The target is a DUF19 domain-containing protein from Buthidae.

Target sequence: MKYLVYCYLFVFSLSRISGHVYYSYCPTDILERYCALKEREAVPECIKNTENPRSLEIFEACYNSVHESVTLSLDDKLKQVCNLDIHEYELLRKCFQNGMYLERKRGSKAYTLTEECVSKAEVKEKKDCRRRGFQAYIHFGKWY

Starting binder sequence: SDEEEYQIAKKIMIDYYADEKGQELNEEDIEKIRELFKKHKSENLTEEDLLNIHTDFEEWKYTR

Computed backbone of the complex, before any changes:
């Protein structure tokens, strides 16, 4: 009994260290939501077809600022981002989050259009996190 | 009353999309919320009812 519990907790911790948290905790961050998808390529294709694909420019600028010297295409960077070293990933994620926050503040549609593309993919994959994120909003949001 | 509970459900949904997704719901979206409220509301509005309204709304909004 004790040994199985310890093994379970250890495996659970390794998943968090080597990757992104995707159990019952549901991130609201666009990049974390993107990396939680199984068929991620639908998201950049959706974004490219919007009227304002600026989020891809912000992503690439952030990627280039934190990942060493390897010149990759945008599509390759999008394929590899979810497997970056955790330190580089977190720096990139915060850079992207800040860039997207600034776009939202200036009234650009880039944030909304990107969020819609991620939401569409999440619905297609029937992600439970959509329901859990709304539940958290009911409990901890400003509506009351 | 049902109308008071509907107004609560509607406000929660509108505020959620504005705050968390940066989206302003249009009249078609609002009509869908009323439809889903009628579909899912039990005797008294519950958190589970709100979750089911949101789940069905997401399916409708992002798959049409």
């Amino acid at each position: 009994m004790k040994y199985l519990v310890y093994c379970y907790l250890f495996v659970f911790s390794l998943s968090r260290i080597s990757g992104h948290v995707y159990y019952s905790y549901c991130p609201t961050d666009i990049l974390e939501r993107y990396c939680a998808l199984k068929e991620r390529e639908a998201v950049p294709e959706c974004i490219k077809n919007t009227e304002n694909p600026r989020s891809l420019e912000i992503f690439e600028a952030c990627y280039n600022s934190v990942h060493e010297s390897v010149t990759l295409s945008l599509d390759d960077k999008l394929k590899q981002v979810c497997n970056l070293d955790i330190h580089e990933y977190e720096l990139l994620r915060k850079c992207f989050q800040n860039g997207m926050y600034l776009e939202r503040k200036r009234g650009s549609k880039a944030y909304t259009l990107t969020e819609e593309c991620v939401s569409k993919a999440e619905v297609k994959e029937k992600k439970d996190c959509r329901r859990r994120g709304f539940q958290a909003y009911i409990h901890f949001g400003k509506w009351y | 009353s049902d109308e008071e509970e509907y107004q609560i459900a509607k406000k929660i949904m509108i505020d959620y999309y504005a705050d968390e997704k940066g989206q302003e719901l249009n009249e078609e979206d609002i009509e869908k919320i009323r439809e889903l409220f009628k579909k899912h509301k039990s005797e008294n509005l519950t958190e589970e009812d709100l979750l089911n309204i949101h789940t069905d709304f997401e399916e409708w909004k992002y798959t049409r």

All structures and binding outcomes here are predictions from modelled interfaces, not measurements.

## Round 1: A18L and Y62T

With A18L and Y62T, the binder's predicted hold on the target loosened sharply, and both were dropped. Binder Ala18 had only grazed target Arg104, whereas Tyr62, on the binder's third helix, had rested against target Glu116, Ser119, Lys120 and Val123. The variant could not be placed reliably. Losing that broad ring seemed the likelier cause, though the pair could not be separated.

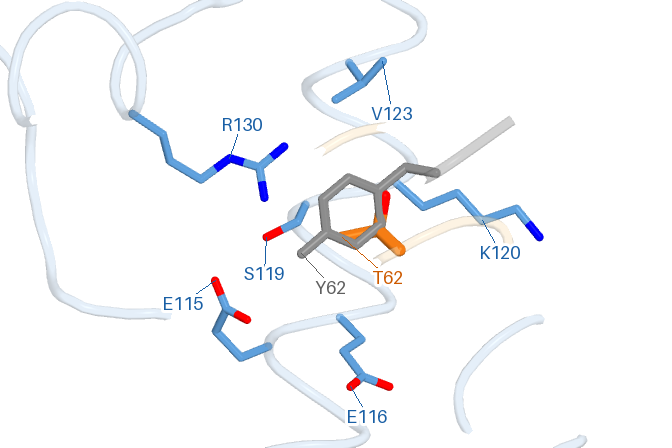
Y62T near target Glu116, Ser119, Lys120 and Val123, with the old side chain gray, the new one orange and target residues blue. Dashes in these pictures mark polar contacts in a single prediction; a bond that most other predictions lack is treated as absent in the text.

## Round 2: D19N

Carrying D19N, the modelled complex appeared about as stable as the baseline, which was retained. Asp19, on the binder's first helix, had formed a salt bridge with target Lys142 and contacted Arg104 and Tyr137. Neutral asparagine kept only the hydrogen bond to Tyr137, suggesting that the charge contributed little.

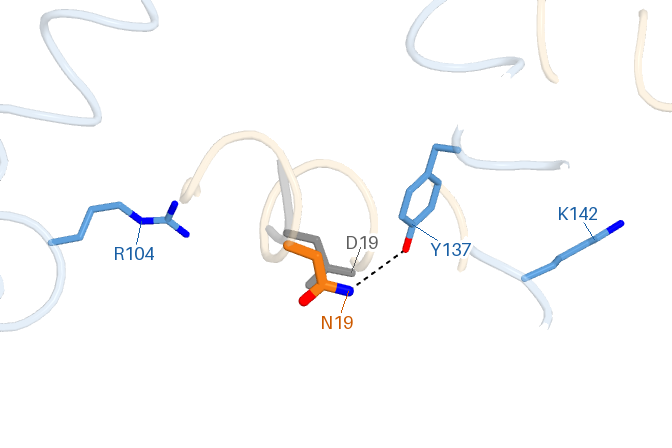
D19N with target Arg104, Tyr137 and Lys142.

## Round 3: H54F and T55E

The variant with H54F and T55E had higher predicted affinity and became the baseline. On the binder's third helix, His54 had leaned on target Phe134; phenylalanine also reached Arg130 and Arg131. Next door, glutamate traded threonine's hydrogen bond to target Arg131 for a salt bridge with Arg130. Arginines offer both a greasy stem and a charged tip, so either substitution, or both, could have helped.

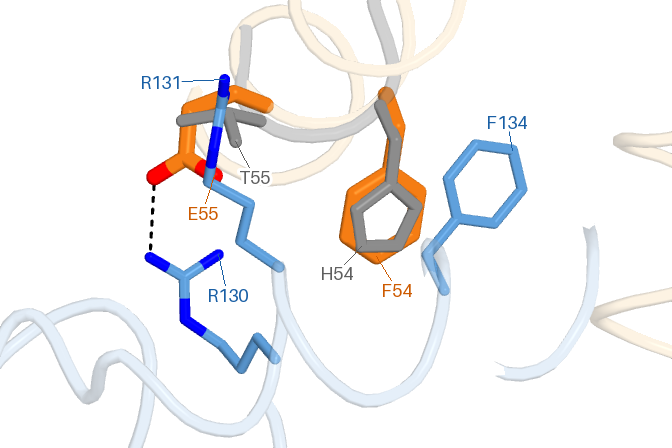
H54F and T55E with target Arg130, Arg131 and Phe134.

## Round 4: E55Y and Y62D

For E55Y with Y62D, the prediction was greatly reduced binding, and neither was kept. Together they removed the binder's new salt bridge to target Arg130 and the ring lying on the target's Glu116 to Val123 stretch. No dependable binding mode emerged to show what the replacements did.

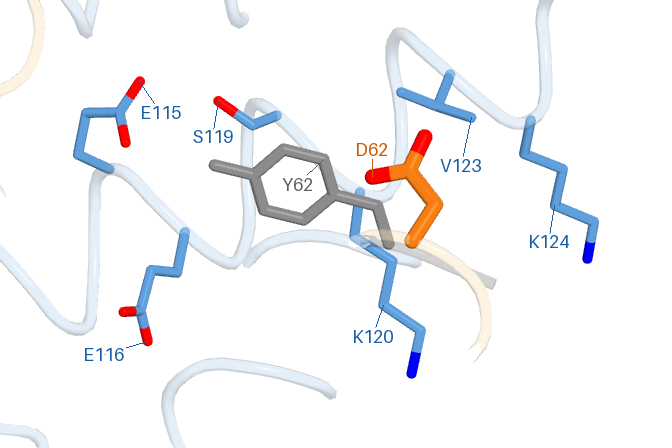
Y62D, with the variant laid onto the earlier design's pose, near target Glu116, Ser119, Lys120 and Val123.

## Round 5: Y62D

In the model, Y62D alone probably impaired recognition severely, so the baseline stood. The aspartate found a salt bridge with target Arg130 but gave up the tyrosine's packing, and binder Lys21 and Gly22 lost contacts with target Glu115, Ser119 and Thr112. An ion pair apparently could not replace the ring, and this substitution was enough to account for the previous round.

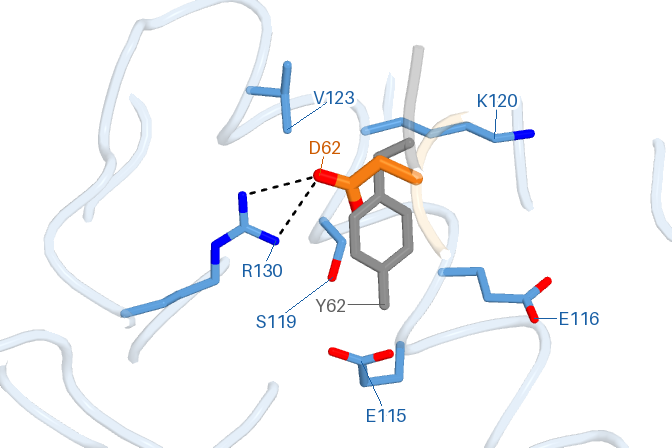
Y62D with target Glu116, Ser119, Lys120, Val123 and Arg130.

## Round 6: E20M

Following E20M, the binder was predicted to bind more strongly, and the substitution joined H54F and T55E in the baseline. Glu20, on the binder's first helix, had touched only target Tyr137; methionine also reached Thr28 and Lys142. Binder Asp15 settled against Tyr137 as well. A flexible, nonpolar chain plausibly suited this ring and lysine stem better than a carboxylate, which is costly to strip of water.

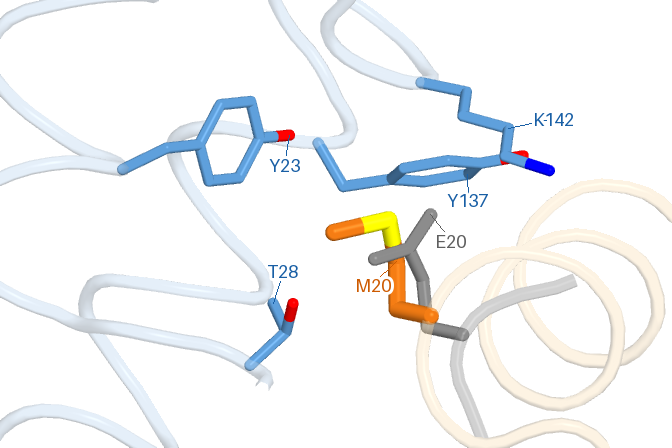
E20M with target Tyr23, Thr28, Tyr137 and Lys142.

## Round 7: E47Y

With E47Y, the computed grip on the target weakened greatly, and the glutamate stayed. From the binder's third helix, Glu47 had hydrogen-bonded to target Gln135 and His139 while lying against the histidine. Tyrosine lost these contacts and rested on Ile138 instead, apparently a poor exchange for well-matched polar partners.

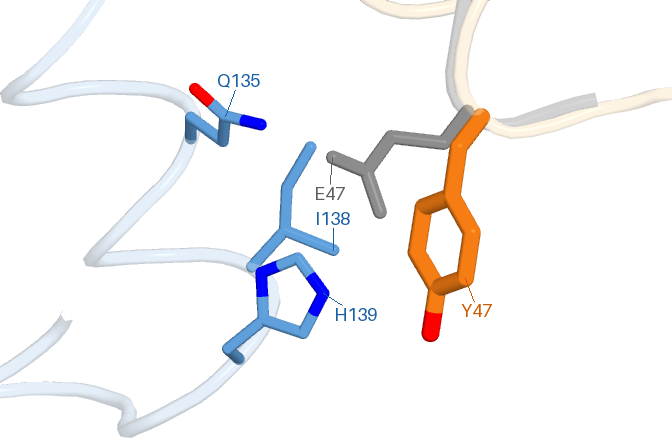
E47Y with target Gln135, Ile138 and His139.

## Round 8: I12L and D19F

The modelled complex carrying I12L and D19F looked less stable than the baseline and was set aside. Binder Ile12 had sat against target Phe134, which leucine merely brushed. Phenylalanine at binder position 19 lost the hydrogen bond to target Tyr137 and the contact with Lys142, while Met20 slipped off Thr28 and Lys142. The first helix seemed less well seated, though either substitution could have been responsible.

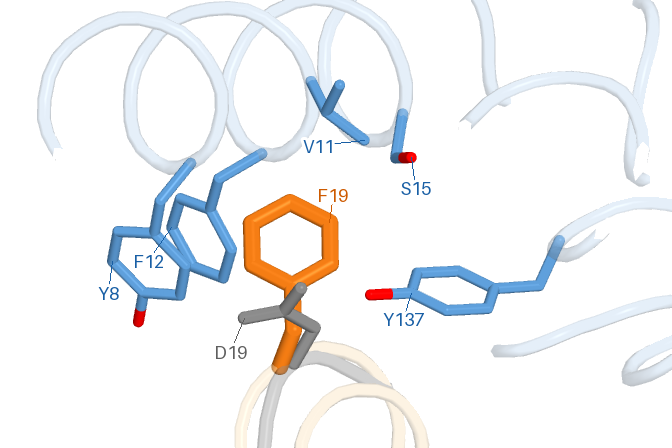
D19F, with the old binder laid onto the new pose, near target Tyr8, Val11, Phe12, Ser15 and Tyr137.

## Round 9: E55Y and E58Y

Predicted affinity with E55Y and E58Y was far lower, and the baseline was unchanged. Both binder glutamates had formed salt bridges with target Arg130, and the variant gave no trustworthy placement. Removing that charge pairing was a plausible cause, as was crowding from the added rings.

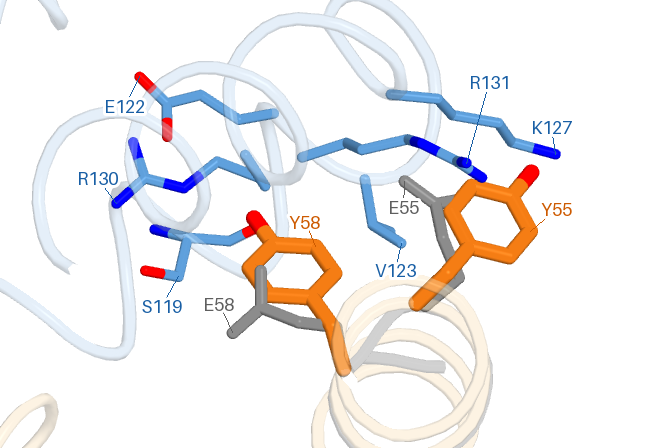
E55Y and E58Y near target Val123, Lys127, Arg130 and Arg131.

## Round 10: K38E

K38E was predicted to do essentially nothing to binding and was not adopted. Position 38, on the binder's second helix, made no lasting target contact with either charge. Binder Met20 and Gln23 lost contacts with target Thr28 and Thr112, respectively, hinting that those were dispensable.

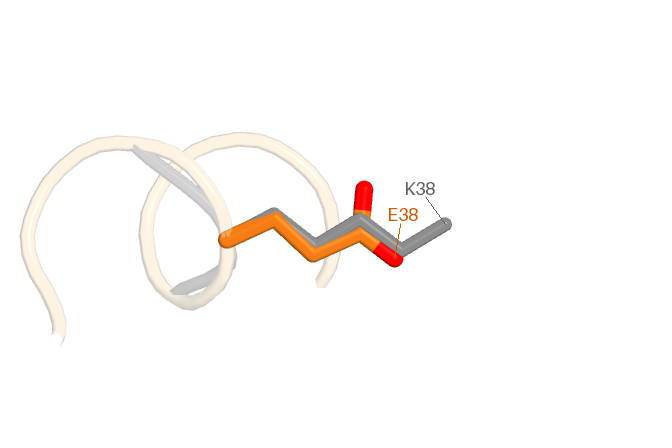
K38E, with the old binder laid onto the new pose and no target residue close enough to be drawn.

## Round 11: Y16I and M20Y

According to the model, Y16I with M20Y probably damaged recognition badly, and both were discarded. Binder Ile16 kept the tyrosine's target partners, Phe134 and Tyr137, and added Trp143. Binder Tyr20 kept methionine's partners and gained hydrogen bonds to the backbone of target Gly141 and Trp143. Binder Asp15 and Asp19 did lose contacts with Tyr137, but the contacts alone did not explain so large a fall.

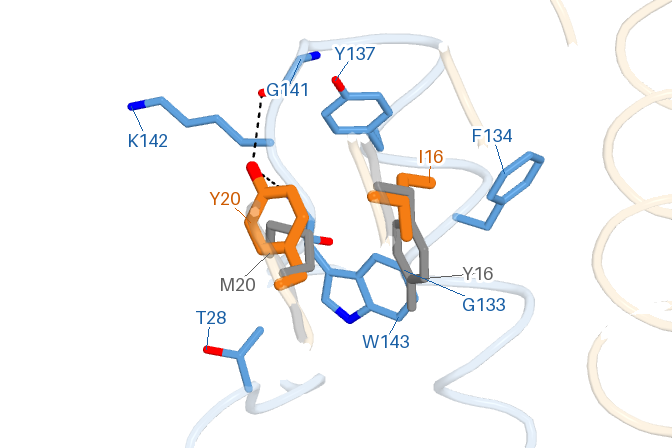
Y16I and M20Y with target Thr28, Phe134, Tyr137, Gly141, Lys142 and Trp143.

## Round 12: I12Y and M20W

After I12Y and M20W, the binder was expected to bind more weakly, so neither went forward. Binder Tyr12 extended from target Phe134 to Tyr137 and Ile138. Binder Trp20 gained target Gly133 and Ala136, but both it and Asp19 lost Lys142. One or both rings may have been too bulky to seat well, despite touching more of the target.

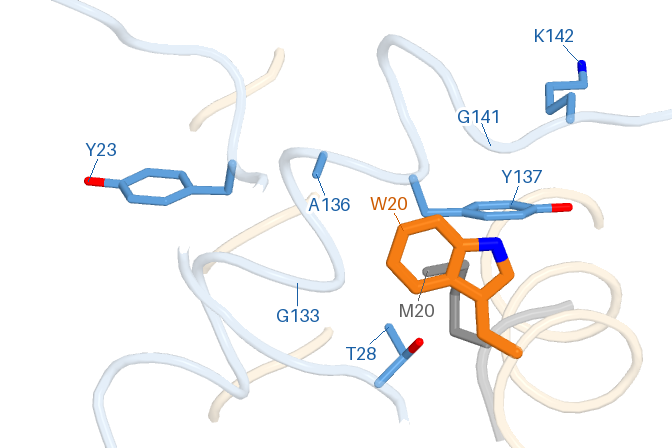
M20W with target Thr28, Gly133, Ala136, Tyr137 and Lys142.

## Round 13: Y16H and Y62E

With Y16H and Y62E, the predicted hold slackened drastically, and the baseline remained. No credible arrangement of the complex emerged. Binder Tyr16 had lain against target Phe134 and Tyr137, but its importance stayed uncertain, since replacing binder Tyr62 with an acid had already been very costly by itself.

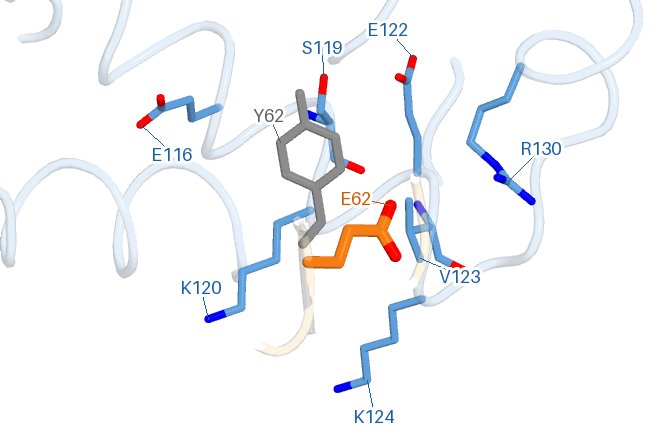
Y62E, with the variant laid onto the earlier design's pose, near target Glu116, Ser119, Lys120 and Val123.

## Round 14: F54Y

Carrying F54Y, the computed complex appeared far less stable, and phenylalanine was retained. The binder's ring still met target Arg130 and Phe134 but lost Arg131. That modest change hardly explained the size of the drop; perhaps the site could neither fit the added hydroxyl nor give it a hydrogen-bonding partner.

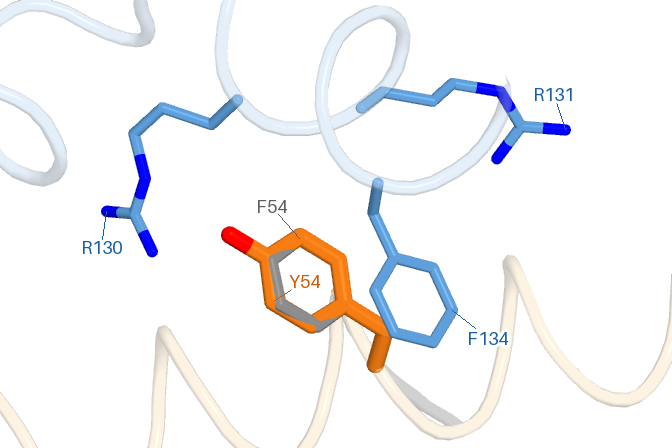
F54Y with target Arg130, Arg131 and Phe134.

## Round 15: K21Y

The K21Y variant had similar predicted affinity and did not replace the baseline. Binder Lys21, ending the first helix, had hydrogen-bonded to target Tyr111 and Ser119 but sat near the like-charged Arg33. Tyrosine lost those bonds and lay against Arg33, Glu115 and Arg130, while binder Met20 lost Thr28 and Lys142. Relieved repulsion and new packing may have balanced the losses.

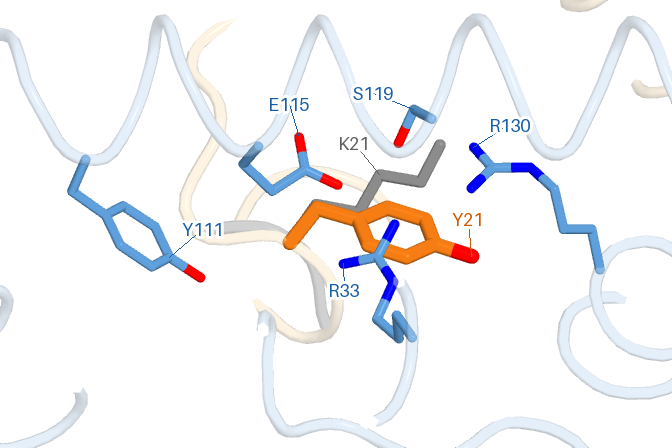
K21Y with target Arg33, Tyr111, Glu115, Ser119 and Arg130.

## Round 16: E48M

For E48M, the prediction was no real change in binding, and it was not carried forward. Binder Glu48, on the third helix, had formed a salt bridge with target Arg131, which methionine scarcely reached. That ion pair seemed to add little, as is common for those exposed to water.

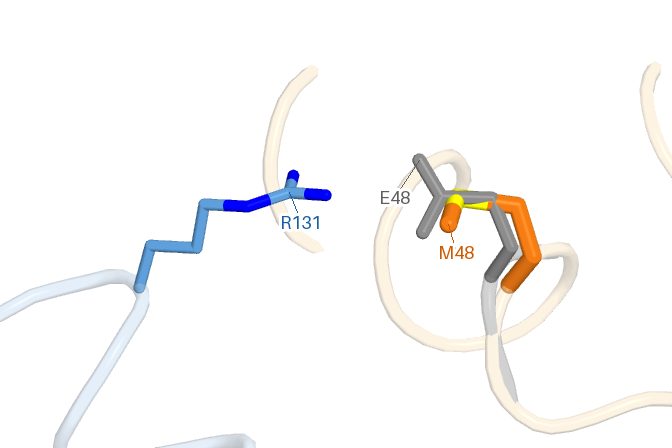
E48M with target Arg131.

## Round 17: Y62F

The model suggested that Y62F probably impaired recognition, and the tyrosine stayed. The binder's phenylalanine covered the same target residues, Glu116, Ser119, Lys120 and Val123, consistent with a milder loss than aspartate had caused. Binder Met20 and Gln23 shed some contacts, but nothing local explained the preference for tyrosine. Its hydroxyl may simply suit this rather polar surface.

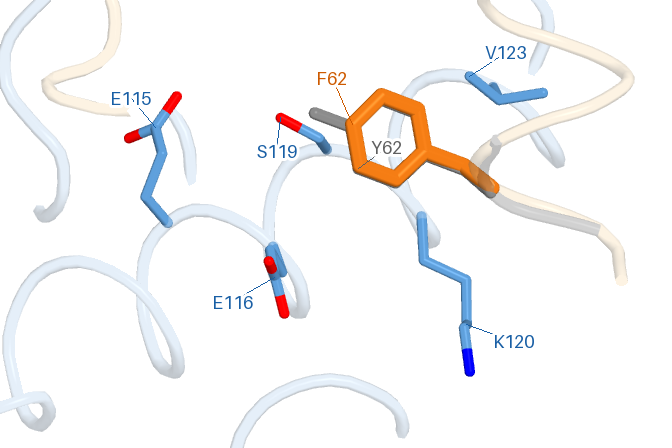
Y62F with target Glu116, Ser119, Lys120 and Val123.

## Round 18: E58N

Following E58N, the binder was predicted to bind more weakly, leaving the baseline in place. The shorter, neutral asparagine lost the salt bridge to target Arg130 and only skimmed that residue and Val123. Unlike the charge at binder position 48, this one seemed to matter, even with Glu55 still present.

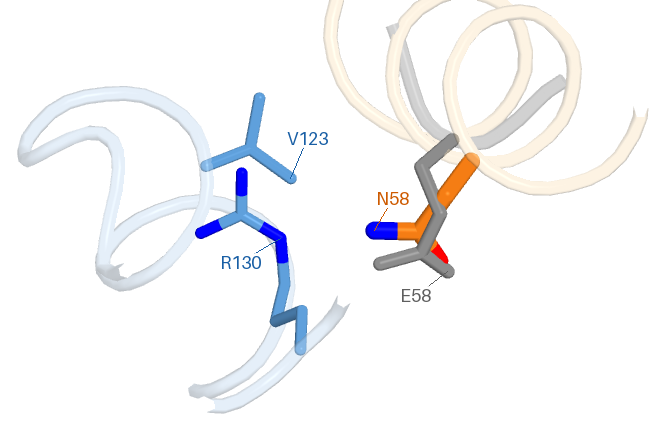
E58N with target Val123 and Arg130.

## Round 19: L51S and E58K

With L51S and E58K, the modelled hold loosened greatly, and neither was kept. Binder Leu51 had lain against target Arg131 and Gln135, a surface serine is probably too small to cover, while lysine put a positive charge where an acid had paired with Arg130. The complex could not be modelled convincingly, and the individual effects were unresolved.

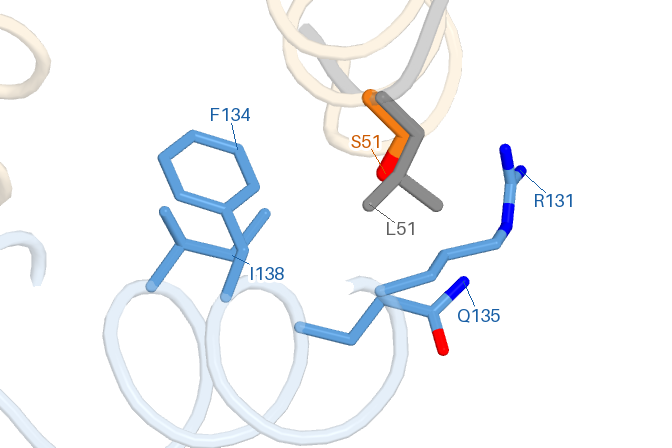
L51S near target Arg131, Phe134, Gln135 and Ile138.

## What the target wants

The best design carried E20M, H54F and T55E. It was predicted to bind far better than the starting binder, with a confidently modelled interface.

Final binder sequence: SDEEEYQIAKKIMIDYYADMKGQELNEEDIEKIRELFKKHKSENLTEEDLLNIFEDFEEWKYTR

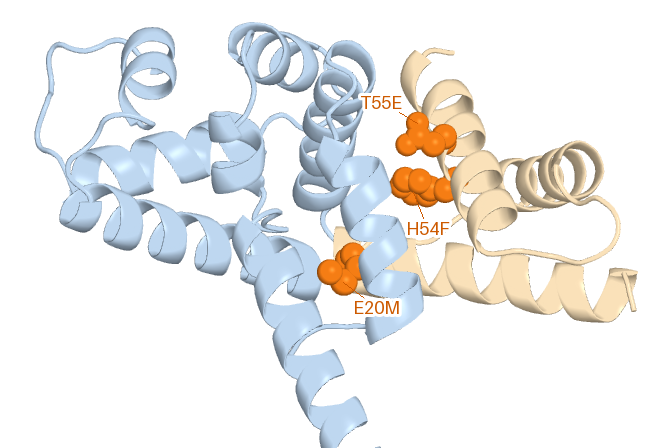
The whole final complex, with the target pale blue, the binder pale orange and side chains that differ from the start as orange spheres.

The predictions favor a nonpolar center around target Phe134 and Tyr137, supplied by binder Ile12, Met13, Tyr16, Met20 and Phe54, with Leu50 and Leu51 alongside. Phenylalanine was strongly preferred to tyrosine at position 54, and methionine improved on glutamate at 20. Aromatics at 20 fared worse, although they were only tried alongside other substitutions.

Around that center, the predictions favor binder Tyr62 lying across the target's Glu116 to Val123 stretch, Glu47 hydrogen-bonding to target Gln135 and His139, and acids facing target Arg130. Binder Glu58 has direct support in that role, whereas Glu55 was never tested alone. Binder positions 21, 38 and 48 tolerated the substitutions tried, as did 19 with asparagine, which kept the hydrogen bond to target Tyr137.

The changes to avoid, on these predictions, are removing the binder's ring at 62, adding a hydroxyl at 54, and giving up the glutamates at 47 or 58. Extra bulk and new contacts did not reliably make up for disturbing a side chain that already fitted.